Engineer: The target is a LytR/AlgR family response regulator transcription factor from Paeniclostridium.

Target sequence: MLKIAICEDEQSQRELVKNYINRSLLNKNYEIFEFKSGEELIANYPQKLDILFLDIQMEEINGMDTARTIRTFDNNVEIIFITGIWDYVQEGYEVRAYRYIIKPIGFDNFDSQLNLCIREIENKKKA

Starting minibinder: MRLRLMPIFYPEKDGKDYVELTVQDISQGDDPDDLTGLYYLLFPATKKGFKKIRKVIKELKKMN

The two are predicted to dock like this:
């Protein structure tokens, strides 16, 4: 069972990503955890999280600071940034992000990226 | 020319890290189901490489 988190402070964007996941993984076993802030995510971090969709433009702590904090205790989660800014591409490399996606993203591109990510996770489990 | 920024990723080749920007030419239409017209730009994951990719993204944003 895949464990997937969405961390985004804007409800419409969280629902968009959730809808994309549901459409992409129609016949698969998965669980979605939603968070409105980096602080909420860190405080309630799911055990054995597989994939984290993370926006950078969040109040209080931004998504890049959130990712840095997560990497102090979880080096395995695949982090996919989906964000409206491009200034943090180098930082995405430094926190070992799987992808850095500049909004907007359509379903076909999202679906392709999510399935590639799942394949990578499955390959690592077989290694 | 109309361009769309596709996902950025961080591949490794021959023990070296890179950053890859994929750009789609959507001048003939922006059909969300169309995955053609793709251009792949590869930069070393170095201070200079990230400077170049930031400049390229900036220029691409200006073209739209």
């Amino acid at each position: 069972m895949l464990k997937i988190a969405i961390c985004e402070d804007e409800q419409s964007q969280r629902e968009l990503v959730k809808n994309y996941i549901n459409r992409s993984l129609l016949n698969k076993n998965y669980e979605i955890f939603e968070f409105k802030s980096g602080e909420e995510l860190i405080a309630n971090y799911p055990q054995k999280l597989d994939i984290l969709f993370l926006d950078i433009q969040m109040e209080e702590i931004n998504g890049m600071d959130t990712a840095r904090t997560i990497r102090t205790f979880d080096n395995n989660v695949e982090i996919i940034f989906i964000t409206g800014i491009w200034d943090y591409v180098q930082e995405g490399y430094e926190v070992r992000a799987y992808r850095y996606i500049i909004k907007p993203i359509g379903f076909d591109n999202f679906d392709s990226q999510l399935n590639l990510c799942i394949r990578e996770i499955e390959n690592k489990k077989k290694a | 020319m109309r361009l769309r920024l596709m996902p950025i990723f961080y591949p490794e080749k021959d023990g070296k890290d890179y950053v890859e920007l994929t750009v789609q030419d959507i001048s003939q239409g922006d059909d969300p189901d169309d995955l053609t017209g793709l251009y792949y730009l590869l930069f070393p994951a170095t201070k200079k490489g990230f400077k170049k990719i930031r400049k390229v993204i900036k220029e691409l944003k200006k073209m739209n």

Analyst: All structures and binding outcomes here are predictions, with no experimental measurements behind them.

Engineer: What is the expected affinity change for binder replacements Asp17 to Gln and Leu35 to Met?

Analyst: A large decrease, with no reliable bound pose. Asp17 hydrogen-bonds to and rests against target Tyr93, while Leu35 only grazes target Asn109. The longer Gln may spoil that hydrogen bond, but either replacement could be responsible. The starting design remains the parent, the one each round builds on.

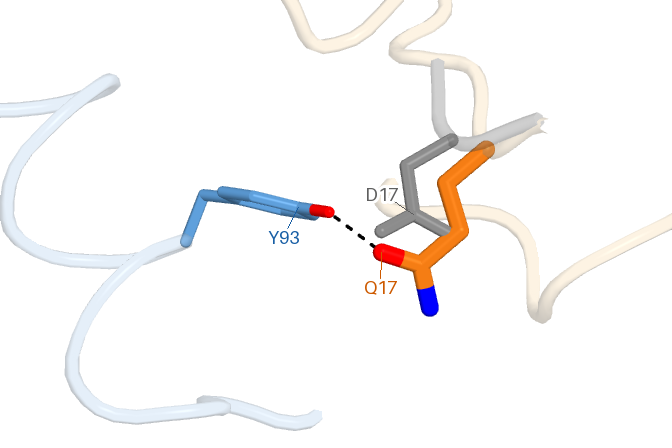
Binder Asp17 to Gln beside target Tyr93, with the old side chain gray, the new one orange and the target blue. Here and below, any dashes link polar atoms that lie close in one sampled model; the text follows the consensus of the predictions, so the two can differ.

Engineer: I'm worried Pro7 to Ser, Tyr10 to Arg and Ala45 to Arg might wreck binding. Should I be?

Analyst: Yes, binding is predicted to worsen sharply. In the parent, Pro7 touches target Ile101 and Gln113, Tyr10 nestles among target Gly92, Tyr93, Ala97 and Tyr100, and Ala45 meets that same Tyr93. Two long, charged arginines plausibly suit this largely nonpolar patch poorly.

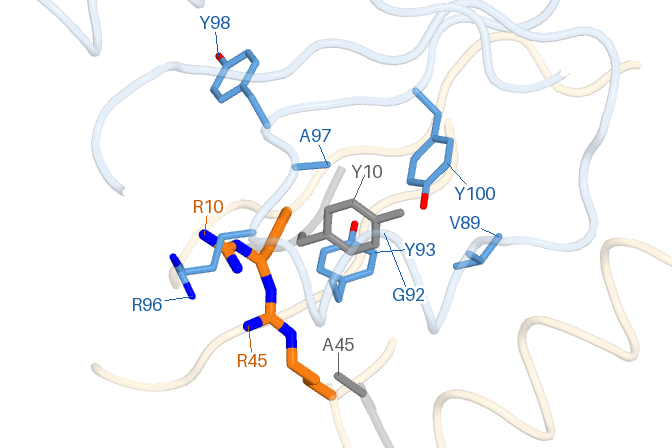
Binder Tyr10 to Arg and Ala45 to Arg, with target residues including Tyr93, Arg96 and Tyr100.

Engineer: Can you tell me whether Asn64 to Gln improves or worsens binding?

Analyst: It greatly worsens predicted binding. Asn64 ends the binder and has no lasting contact with the target, and the variant cannot be placed reliably, so the contacts don't explain this.

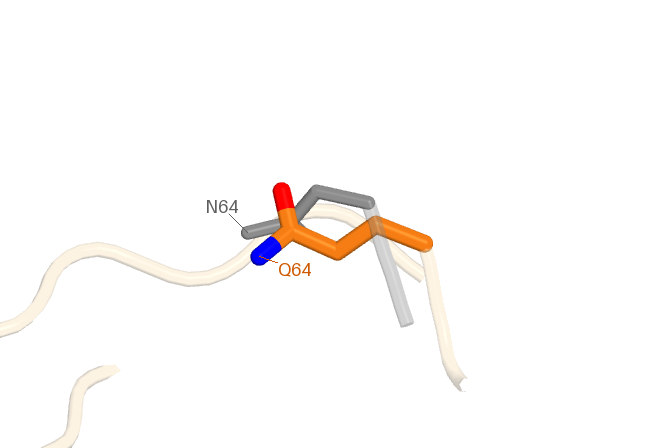
Binder Asn64 to Gln overlaid on the parent's pose, with no target residue near enough to draw.

Engineer: What change is expected from Met6 to Tyr, Phe9 to Gln and Ala45 to Leu?

Analyst: A large drop in predicted affinity. On the parent's first strand, Met6 lies against target Asn109 and Phe9 against target Arg99. Leu in place of the small Ala45 might crowd target Tyr93, though the three effects can't be separated.

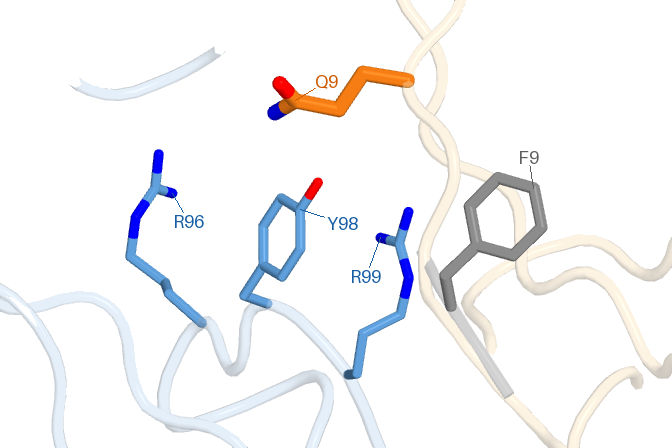
Binder Phe9 to Gln overlaid on the parent's pose, near target Arg96, Tyr98 and Arg99.

Engineer: Should I worry about Ile8 to Leu with Ile57 to Asp?

Analyst: Yes, modelled binding is far weaker. Ile8 touches target Val89 and pairs backbone to backbone with target Tyr100, while Ile57, on the binder's helix, leans on target Trp86. Leu favors strands less than Ile, and Asp puts charge into a hydrophobic contact. Either could hurt.

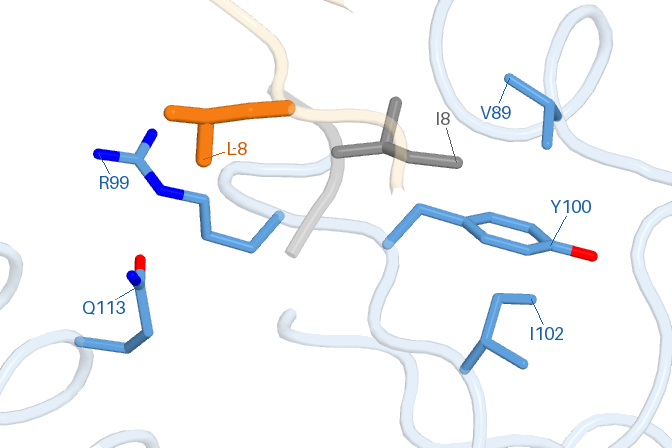
Binder Ile8 to Leu, with target residues including Val89, Tyr100 and Ile102.

Engineer: Does combining Met6 to Asn, Phe9 to Leu and Tyr10 to Leu improve or worsen binding?

Analyst: It worsens it severely in the prediction. All three positions touch the target in the parent. Leu10 has neither Tyr's ring nor its hydroxyl for bonding to the backbone of target Val89, which makes it a suspect, though an unproven one.

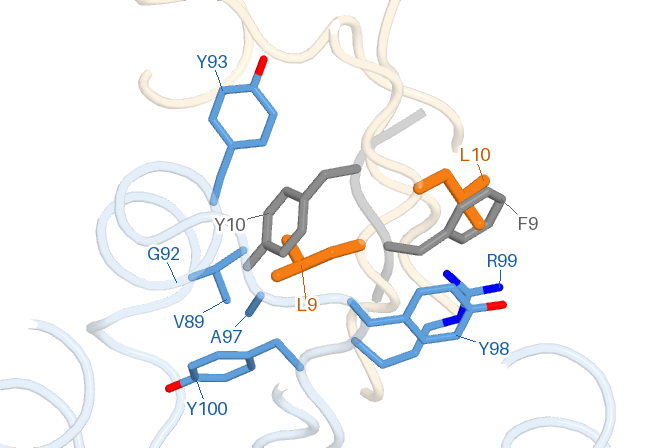
Binder Phe9 to Leu and Tyr10 to Leu, with target residues including Val89, Tyr93 and Arg99.

Engineer: What should I expect from Met6 to Leu, Ile8 to Val and Asp33 to His?

Analyst: A large decrease in computed affinity. Binder Asp33 sits near the similarly charged target Asp108, so His might ease repulsion. Any such benefit seems outweighed, perhaps because the shorter Val8 reaches target Val89 and Tyr100 less well.

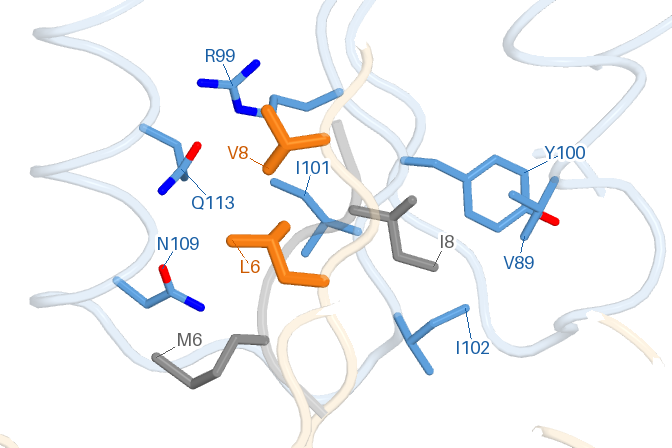
Binder Ile8 to Val and Met6 to Leu, with target residues including Val89, Tyr100 and Asn109.

Engineer: I'm worried about Phe9 to Tyr, Pro11 to Phe and Asn64 to Gln together. Should I be?

Analyst: No, they are predicted to enhance binding, and this becomes the parent. Tyr9 keeps the contact with target Arg99 and adds a hydrogen bond to target Gln113. Binder Gln64 and Leu5 now reach target Trp86, while binder Lys58 leaves it. Phe11, like Pro before it, makes no persistent contact. Gln64 alone fares badly, so its effect apparently depends on its companions.

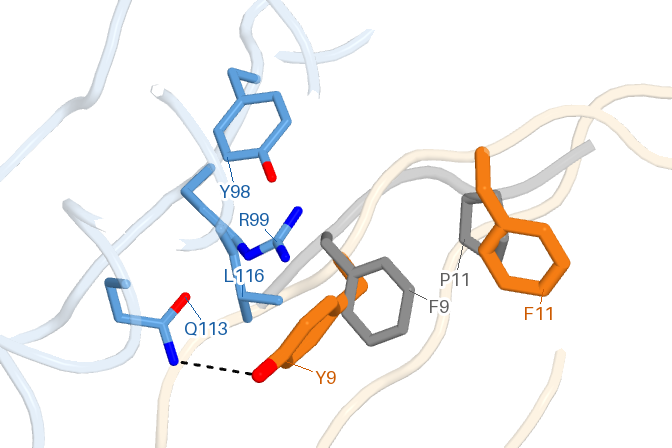
Binder Phe9 to Tyr and Pro11 to Phe, with target Tyr98, Arg99, Gln113 and Leu116.

Engineer: Do Ile57 to Val and Gln64 to Leu help or hurt this parent?

Analyst: They hurt predicted binding. Both positions still touch target Trp86, but Val57 loses Ile's contact with target Val89. The missing methyl group may matter, as may the loss of Gln64's polar amide.

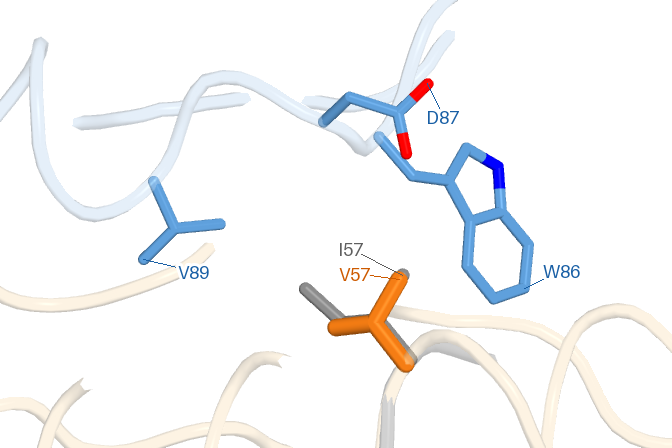
Binder Ile57 to Val, with target Trp86, Asp87 and Val89.

Engineer: What is the expected affinity change for Lys61 to Ala?

Analyst: A large decrease. Lys61 lies against target Trp86 and forms a salt bridge with target Asp87. Ala has neither the long hydrocarbon stem nor the positive tip, which probably explains why no dependable pose remains.

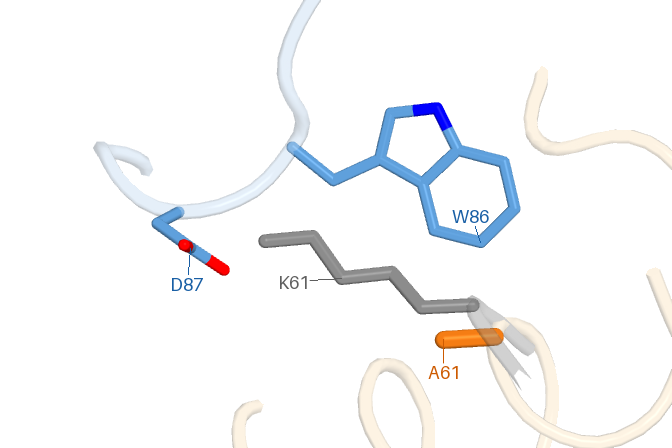
Binder Lys61 to Ala, with target Trp86 and Asp87.

Engineer: Could Leu35 to Val, Phe50 to Gly and Ile53 to Leu wreck binding?

Analyst: Yes, it is predicted to weaken greatly. Leu35 has no regular contact in this parent, but Phe50 covers target Gln90 and Tyr93, and Ile53 meets target Val89. Gly removes an entire ring and tends to destabilize helices, a plausible cause that this round doesn't isolate.

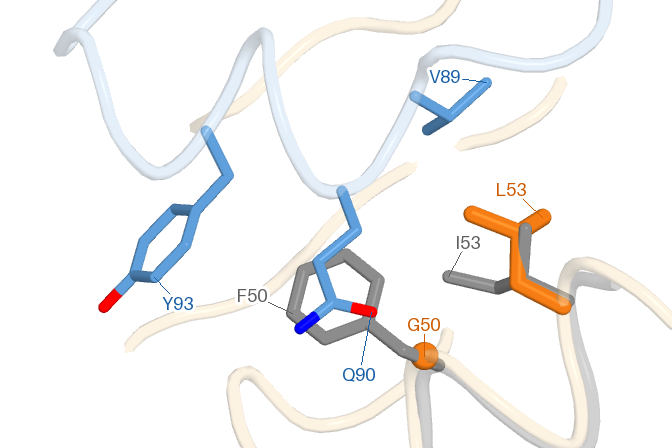
Binder Phe50 to Gly and Ile53 to Leu overlaid on the parent's pose, with target Val89, Gln90 and Tyr93.

Engineer: Can you tell me whether Ala45 to Gln improves or worsens binding?

Analyst: It worsens modelled binding drastically. Ala45 sits in a loop against target Tyr93. Gln now fares poorly alone, as Arg and Leu do in combinations, suggesting there is room only for a small side chain.

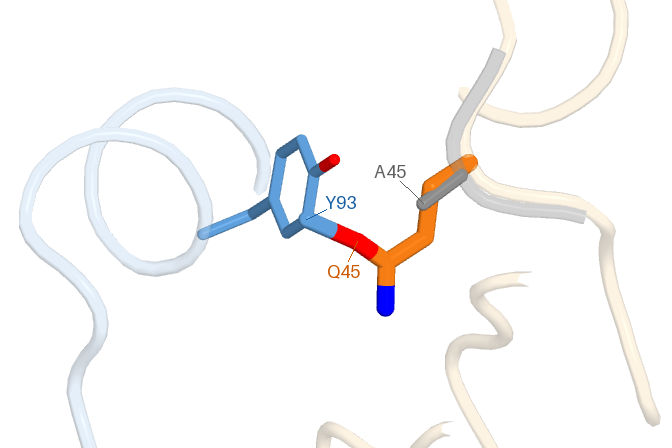
Binder Ala45 to Gln beside target Tyr93.

Engineer: How is affinity expected to change with Tyr10 to Ile?

Analyst: It is expected to fall steeply. Tyr10 hydrogen-bonds to target Val89's backbone and spreads across target Val89, Gly92, Tyr93, Ala97, Arg99 and Tyr100. Ile is hydrophobic too, but its short, branched shape probably can't substitute for a flat ring.

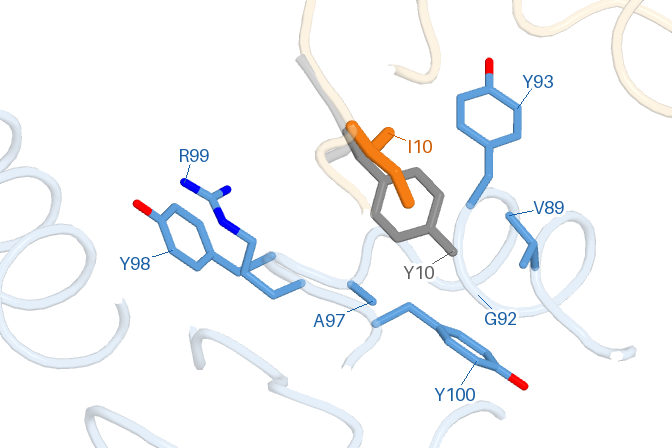
Binder Tyr10 to Ile, with target residues including Val89, Tyr93 and Tyr100.

Engineer: Should I be concerned about Pro7 to Gln with Tyr10 to Phe?

Analyst: No, predicted binding improves, and both carry forward. Phe10 keeps the ring contacts while giving up the hydrogen bond. Gln7 still touches target Ile101 and hydrogen-bonds to target Asn109, and binder Met6 gains a backbone hydrogen bond with target Ile102. Removing proline may let the strand pair further, though the credit can't be divided. Binder Tyr9 loses its bond to target Gln113, and binder Asp33 no longer sits close to target Asp108's charge.

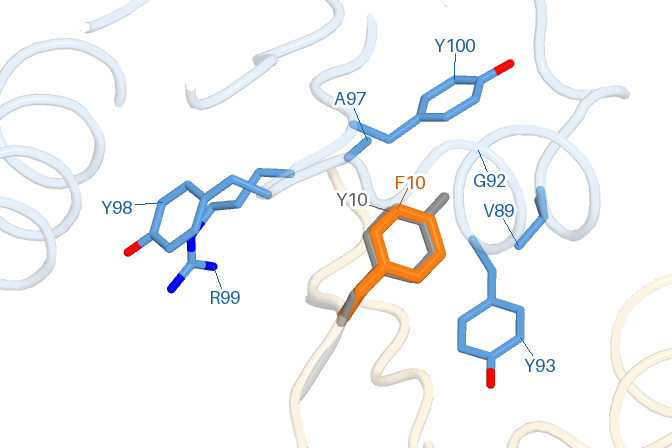
Binder Tyr10 to Phe, with target residues including Val89, Tyr93 and Tyr100.

Engineer: Does Phe50 to Gln strengthen or weaken binding?

Analyst: It weakens computed binding a great deal. Phe50 presses against target Val89, Gln90 and Tyr93, whereas Gln only brushes the last two. Binder Met6's contact and Gln7's hydrogen bond with target Asn109 also disappear. This spot seems to need a broad nonpolar side chain.

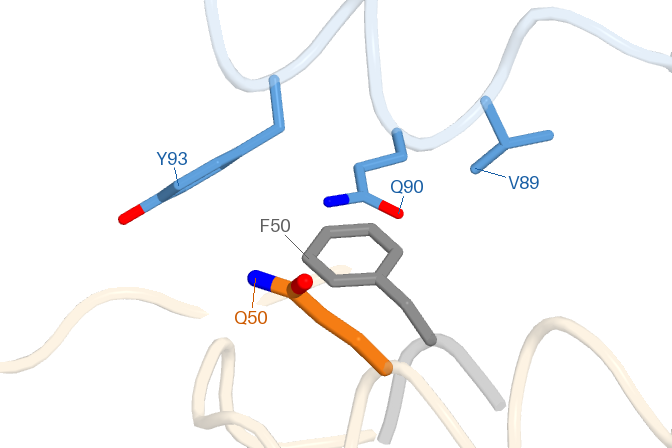
Binder Phe50 to Gln, with target Val89, Gln90 and Tyr93.

Engineer: What is the expected affinity change for Met6 to Asn?

Analyst: None to speak of, so the parent keeps Met. Asn loses the contact with target Asn109 but retains the backbone bond to target Ile102. New hydrogen bonds from binder Gln7 to target Arg99 and Gln113 may compensate.

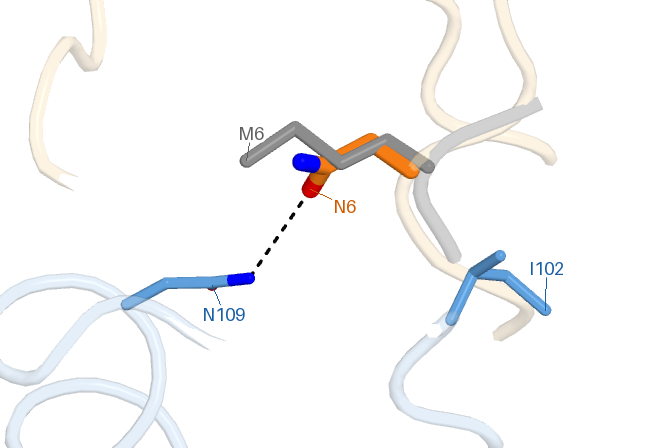
Binder Met6 to Asn, with target Ile102 and Asn109.

Engineer: I'm worried Tyr9 to Gln might wreck binding. Should I be?

Analyst: No, it is predicted to enhance it, giving a new parent. Gln9 stays against target Arg99 but loses target Tyr98, while binder Ile57 regains target Val89. A ring seems unnecessary here, although the contacts don't clearly explain the gain.

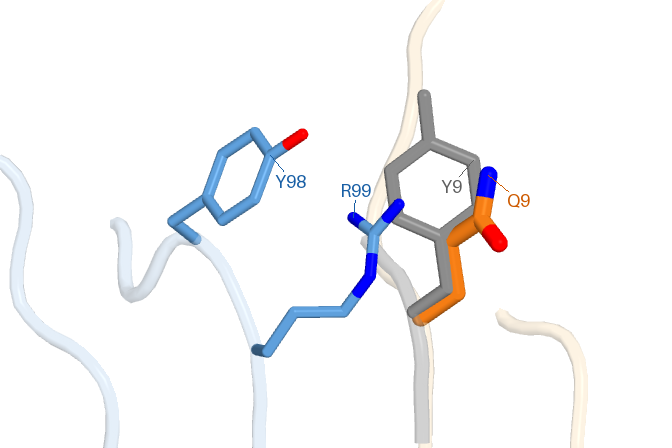
Binder Tyr9 to Gln, with target Tyr98 and Arg99.

Engineer: Can you tell me whether Phe10 to Tyr with Arg54 to Lys improves or worsens binding?

Analyst: It improves predicted binding, and both are kept. Tyr10 restores the hydrogen bond to target Val89's backbone. Lys54 only skims target Gln90, to which Arg hydrogen-bonds. The restored bond may outweigh the lost one, but neither replacement is tried alone.

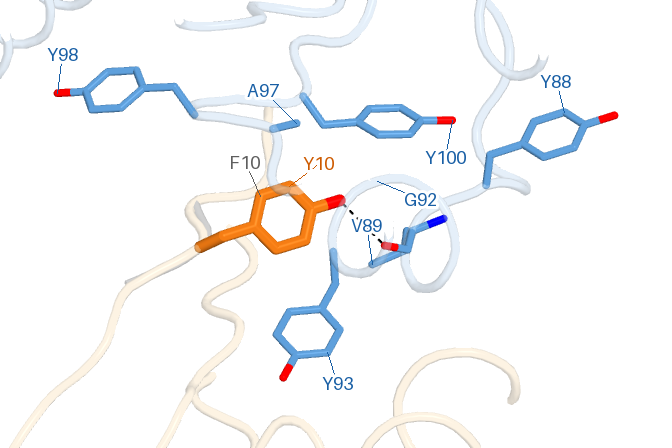
Binder Phe10 to Tyr, with target residues including Val89, Tyr93 and Tyr100.

Engineer: Which design is best overall?

Analyst: That last one, predicted to bind far better than the start. Its net replacements are Pro7 to Gln, Phe9 to Gln, Pro11 to Phe, Arg54 to Lys and Asn64 to Gln.

Final sequence: MRLRLMQIQYFEKDGKDYVELTVQDISQGDDPDDLTGLYYLLFPATKKGFKKIKKVIKELKKMQ

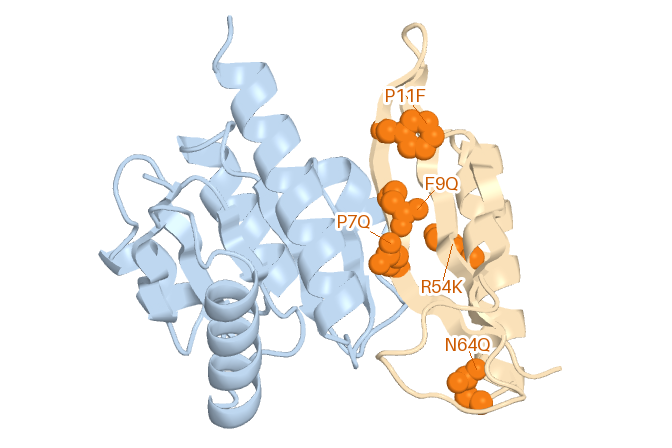
The final complex, with the target pale blue, the binder pale orange and side chains that differ from the start as orange spheres.

Engineer: What does this target want from a binder?

Analyst: The predictions favor a strand whose positions 6 and 8 pair with the backbone of target Ile102 and Tyr100. Along that strand, they accept Met or Asn at 6 and favor Ile at 8, flanked by Gln at 7 and 9, though 7 and 8 only ever change in combinations. Position 10 appears to need an aromatic ring against target Tyr93 and Tyr100, with Tyr also bonding to target Val89.

Around target Tyr93, they favor a small Ala45 and a bulky, nonpolar Phe50 on the binder, whose Asp17 supplies a hydrogen bond. Target Trp86 is covered by binder Leu5, Ile57, Leu60, Gln64 and Lys61, the last also pairing with target Asp87. They argue against enlarging binder position 45, removing the rings at 10 or 50, trimming Lys61 and, less certainly, making position 57 smaller or charged.